Engineer: Which surface of the target does the binder cover?

Analyst: A patch spanning a helix, several strands and nearby loops on a GNAT family N-acetyltransferase from Hyphomicrobiales. Every structure and outcome here is computed, not measured.

Engineer: The target sequence is MKRVFTMPGDTQPVLTTERLMLRAFRLEDADTVSQLAGEWDVAHMMAPVPYPYPLSAAKDWIRSHRQCAIEGTDLTFAIWQGDTLIGSINIENRGDDTAGIGYWVGKEYWNKGYASEAVTETLSYAFGELGINLLLTDLFADNLASARVLEKAGFAFACEKSGWSEARQETCPKREYRLTQARWQAQKGLL

The starting design, a 65-residue minibinder, is SKSEELRRRVDDAYDEIQRRFGGDLGAMWKAAKAAAEELKREFADDPDVAFRIRVLFRRLFGSVP

Each mutant is made from the best design so far and compared with it. Take Lys40 to Val, in the binder's second helix, where the lysine forms a salt bridge with target Asp60. I need a binder at least as good as the starting one. Is this predicted to clear that bar?

Analyst: No, it falls far short, and no reliable binding pose emerges. Valine is short and uncharged, so losing the pairing with Asp60 is the likely cause.

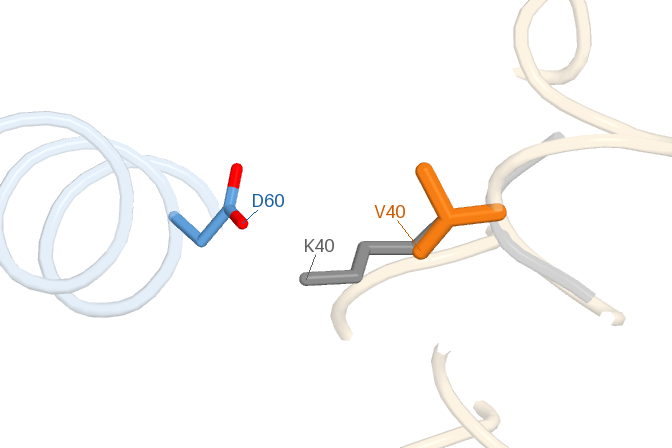
Lys40 to Val near target Asp60, overlaid on the earlier pose, with the old side chain gray, the new one orange and target residues blue. These views use one predicted model apiece and draw its polar contacts as dashes; some don't hold up in repeat predictions, and the text doesn't count them.

Engineer: Following Lys40 to Leu, at that same salt bridge, how does predicted binding compare?

Analyst: It is far worse, again without a dependable pose. Leucine reaches further than valine but offers a carboxylate nothing, which suggests that charge matters here. Lys40 stays.

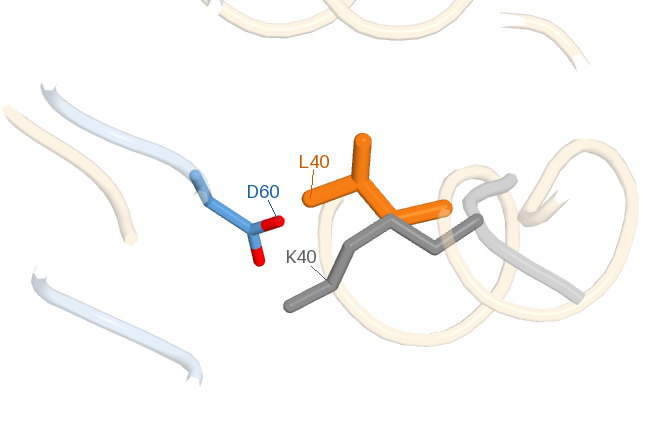
Lys40 to Leu near target Asp60, overlaid on the earlier pose.

Engineer: Now Phe51 to Trp with Arg58 to Ser, both in the third helix. Phe51 rests against target Gln67, Cys68, Glu71 and Thr73. Arg58 pairs with target Asp74, lies against Glu92 and hydrogen-bonds to the backbone of Thr73 and Asn93. Is this mutant a weaker or stronger predicted partner?

Analyst: Apparently neither, so it is not adopted. Trp51 keeps the ring's contacts except Thr73, while Ser58 only grazes target Met1 and Asn93. The arginine's network may be dispensable, or the tryptophan may compensate for its loss.

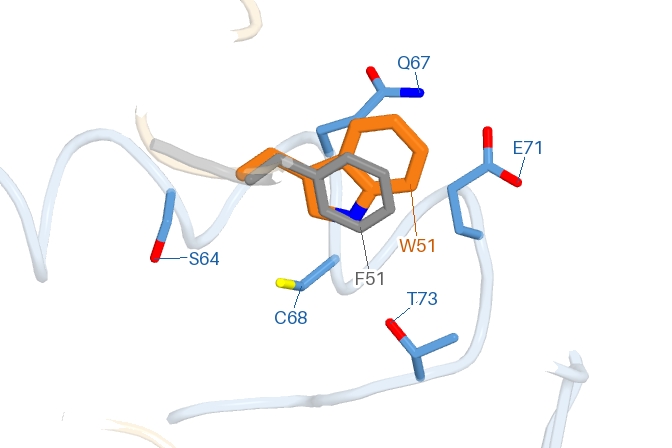
Phe51 to Trp, with target Ser64, Gln67, Cys68, Glu71 and Thr73.

Engineer: Gly26, in the second helix, just brushes target Trp164 and Thr171. Would Gly26 to His hurt how the binder sticks?

Analyst: Yes, it is predicted to hurt, and the pose becomes uncertain. There may be too little room for a ring where the helix passes close to the target.

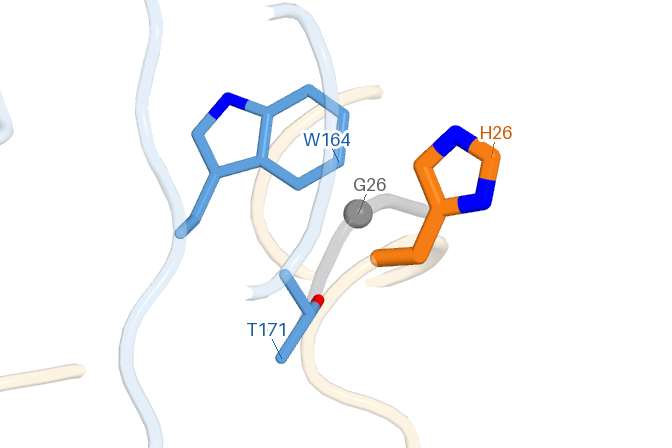
Gly26 to His, with target Trp164 and Thr171.

Engineer: What happens to predicted affinity with Arg58 to Lys plus Val64 to Leu? Arg58 has that network around target Asp74, and Val64, in the binder's tail, lightly touches target Pro48, Asp74 and Glu92.

Analyst: It rises, and this becomes the best design so far. Lys58 forms salt bridges with both Asp74 and Glu92, while Leu64 only skims Glu92. Binder Phe51 loses Thr73, and binder Arg54 loses a hydrogen bond to target Ser64. An amine between two acids plausibly helps, but neither mutation can be credited alone.

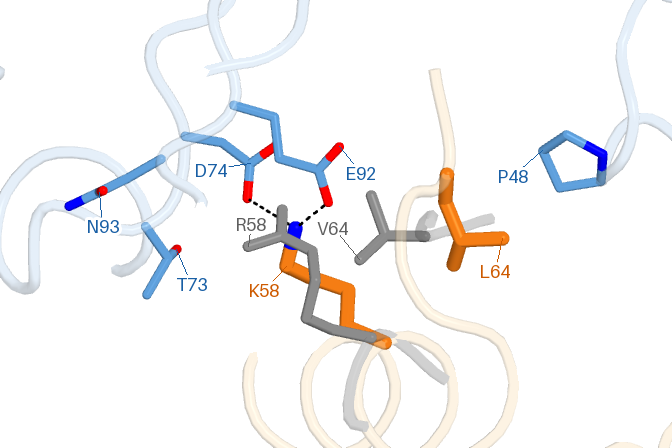
Arg58 to Lys and Val64 to Leu, with target Pro48, Thr73, Asp74, Glu92 and Asn93.

Engineer: Lys58 to Phe changes the residue bridging target Asp74 and Glu92. Is it expected to at least match the best design so far?

Analyst: No, it falls short, and its placement on the target is unsure. A wholly nonpolar ring is probably a poor neighbour for two carboxylates.

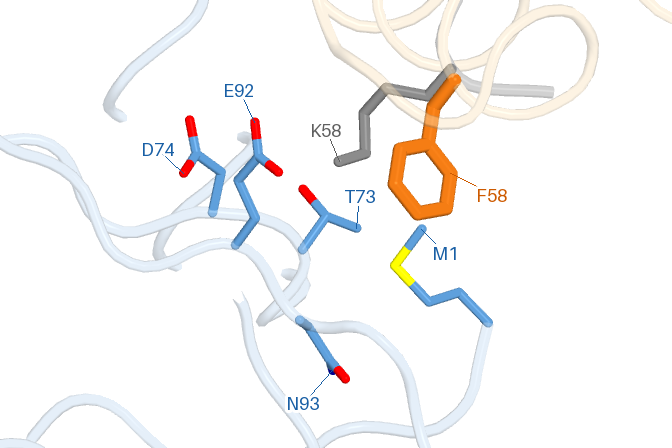
Lys58 to Phe, with target Met1, Thr73, Asp74, Glu92 and Asn93.

Engineer: Lys30, in the second helix, makes no lasting contact with the target. After Lys30 to Ile, how does modelled binding compare?

Analyst: It is worse. Isoleucine makes no lasting contact either, so the contacts don't explain the drop.

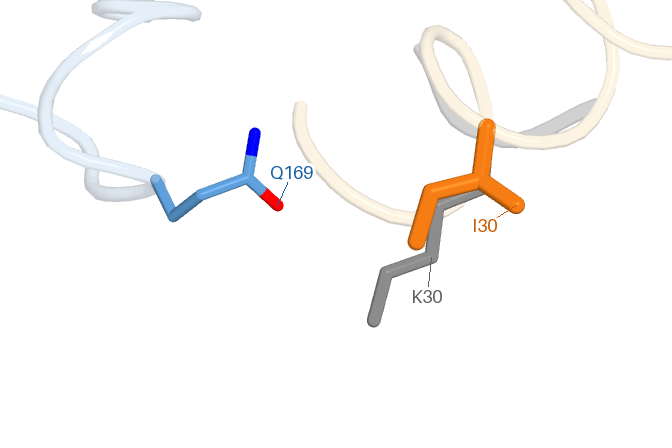
Lys30 to Ile, with target Gln169.

Engineer: Binder Phe51 now lies against Gln67, Cys68 and Glu71 on the target's helix. Does Phe51 to Asp make a weaker or stronger partner?

Analyst: Much weaker, the prediction suggests, with no trustworthy pose. Aspartate removes the broad surface that phenylalanine and tryptophan both supply, and it would put a negative charge near Glu71. Either could contribute.

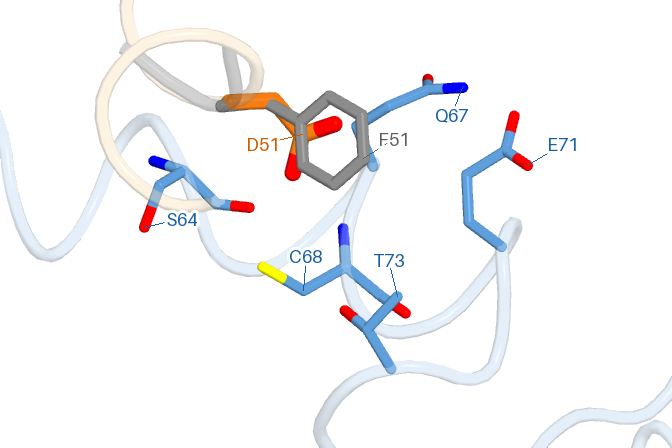
Phe51 to Asp, overlaid on the earlier pose, with target Ser64, Gln67, Cys68, Glu71 and Thr73.

Engineer: Val55, in the third helix, has no consistent contact with the target. Would Val55 to Met hurt binding?

Analyst: No, it is predicted to help, and it is carried forward. Met55 settles against target Thr73, probably because its longer, flexible chain spans a gap that valine cannot. Elsewhere, binder Leu25 picks up target Trp164, Leu64 picks up Pro48, and Pro65 picks up Met46.

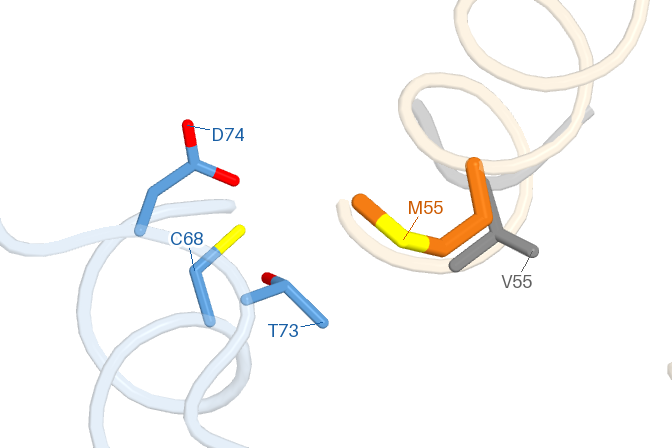
Val55 to Met, with target Cys68, Thr73 and Asp74.

Engineer: The binder's C-terminal Pro65 sits against target Met46 and Pro48. What does Pro65 to Asn do to computed affinity?

Analyst: It rises sharply, making this the best design so far. Asn65 hydrogen-bonds to target Asn90, lies against Glu92 and Gly102, and makes a backbone hydrogen bond to Lys174. Binder Ser63 gains a hydrogen bond to Glu92, while the recent Leu25 and Leu64 contacts with Trp164 and Pro48 disappear. Replacing the rigid ring with a polar amide likely lets the tail fasten onto the target's strands.

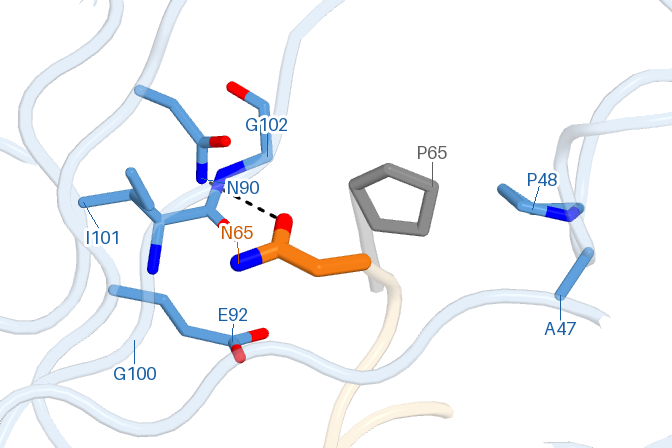
Pro65 to Asn, with target Ala47, Pro48, Asn90, Glu92, Gly100, Ile101 and Gly102.

Engineer: Consider Lys40 to Asn with Leu64 to Lys. Lys40 pairs with target Asp60, and the backbone of Leu64 now hydrogen-bonds to target Glu92. Does this mutant meet the bar in the predictions?

Analyst: No, it misses by a wide margin and has no convincing pose. Losing the Asp60 salt bridge would fit the valine and leucine results, though Lys64 may share the blame.

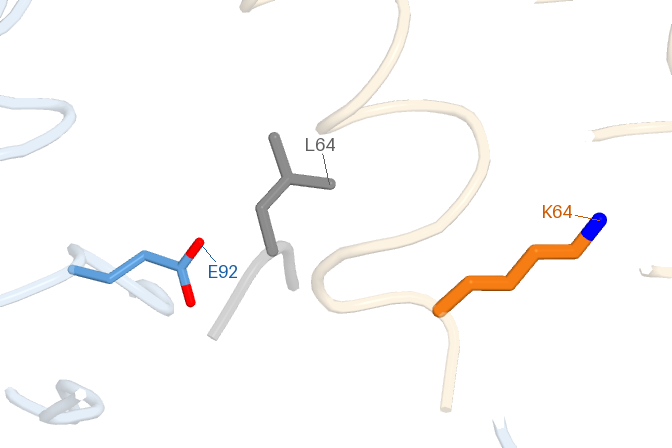
Leu64 to Lys near target Glu92, overlaid on the earlier pose.

Engineer: Val49, in the third helix, has no stable contact with the target. With Val49 to Thr, how does predicted binding compare?

Analyst: It is far worse. Thr49 has no stable contact either, yet the binder shifts and its Arg54 no longer rests on target Ser64. Direct contacts don't account for this. Perhaps exchanging a methyl for a hydroxyl disturbs the binder's own packing.

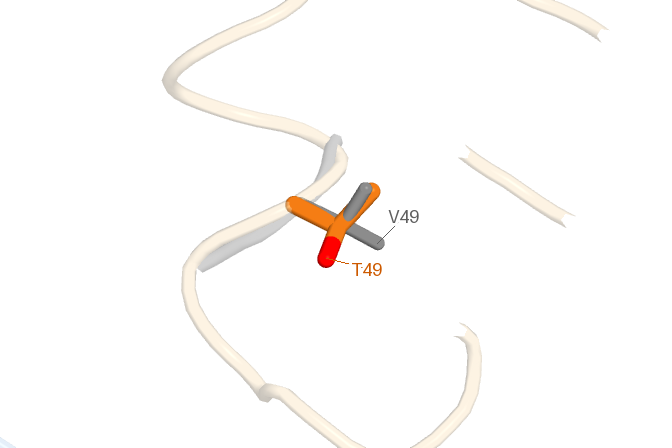
Val49 to Thr, with the old binder overlaid on the new pose and no target residue near enough to draw.

Engineer: Its neighbour Ala50 sits against target Arg63 and Ser64. Is the Ala50 to Val mutant predicted to be a weaker or stronger partner?

Analyst: Neither, it seems, so alanine stays. Val50 keeps both contacts and adds target Asp60, while binder Arg54 loses its packing against Ser64. The gain and loss may cancel.

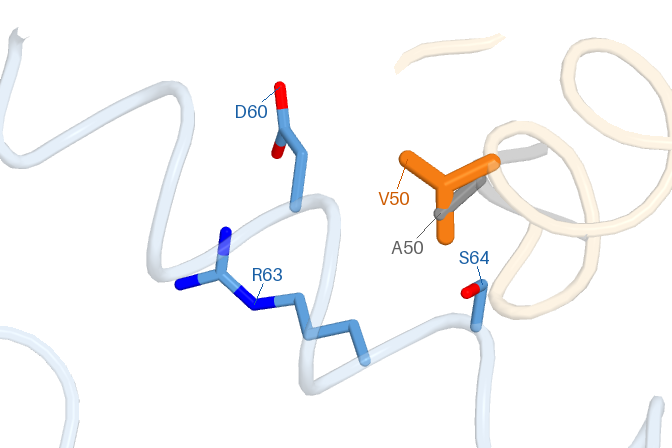
Ala50 to Val, with target Asp60, Arg63 and Ser64.

Engineer: Lys58 still bridges target Asp74 and Glu92. Would Lys58 to Tyr hurt binding?

Analyst: No real effect is predicted, and lysine is retained. Tyr58 gives up both salt bridges but lies against Glu92, and binder Arg54 regains its hydrogen bond to target Ser64. So a charge here seems optional. The hydroxyl may suit this polar spot better than phenylalanine's bare ring, although that mutant lacked Met55 and Asn65.

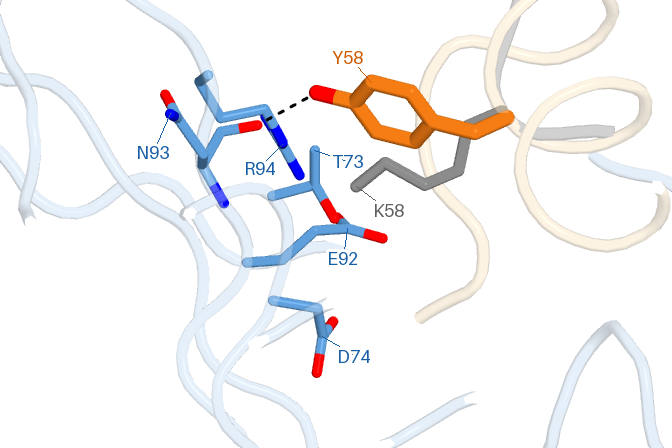
Lys58 to Tyr, with target Thr73, Asp74, Glu92, Asn93 and Arg94.

Engineer: What happens to predicted affinity with Lys33 to Ile and Leu64 to Ala? Lys33, in the second helix, lies against target Glu166 and forms a salt bridge with it, and Leu64 has its backbone bond to target Glu92.

Analyst: It falls. Ile33 hardly reaches Glu166, while Ala64 keeps the backbone bond. Binder Trp29, Lys30 and Lys58 gain contacts with target Ala47, Trp164 and Asn93, respectively. However, binder Asn65 loses Gly102 and Lys174, and Arg54 loses its packing on Ser64. The missing salt bridge and a looser tail are both plausible causes.

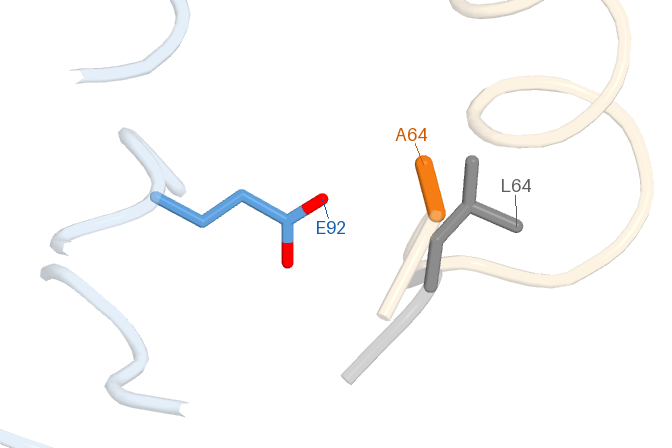
Leu64 to Ala, with target Glu92.

Engineer: Which design comes out best overall?

Analyst: The one carrying Val55 to Met, Arg58 to Lys, Val64 to Leu and Pro65 to Asn. It is predicted to bind far better than the start, with a confidently modelled interface.

Its sequence is SKSEELRRRVDDAYDEIQRRFGGDLGAMWKAAKAAAEELKREFADDPDVAFRIRMLFKRLFGSLN

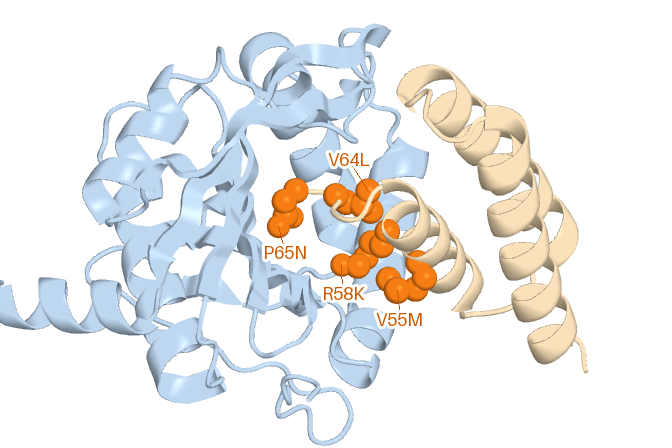
The whole final complex, with the target pale blue, the binder pale orange and side chains that differ from the start as orange spheres.

Engineer: So what does this target want from a binder?

Analyst: The predictions favor positive side chains facing its acids: Lys40 at target Asp60 above all, along with Lys33 at Glu166, Arg54 at Asp74, and Lys58 between Asp74 and Glu92, where tyrosine also serves. They favor an aromatic ring at binder position 51 against the target's helix, a small residue at 50, and methionine at 55 reaching Thr73. Binder Leu25 and Trp29 cover target Gly163, Trp164 and Pro48, though neither was varied. In the tail, they favor hydrogen bonds to the target's strands, from Ser63, the backbone of Leu64 and especially Asn65.

They argue against uncharged replacements at binder position 40, aspartate at 51, phenylalanine at 58 and histidine in place of Gly26. They also favor keeping Lys30 and Val49, where isoleucine and threonine, respectively, weaken predicted binding even without steady contact with the target.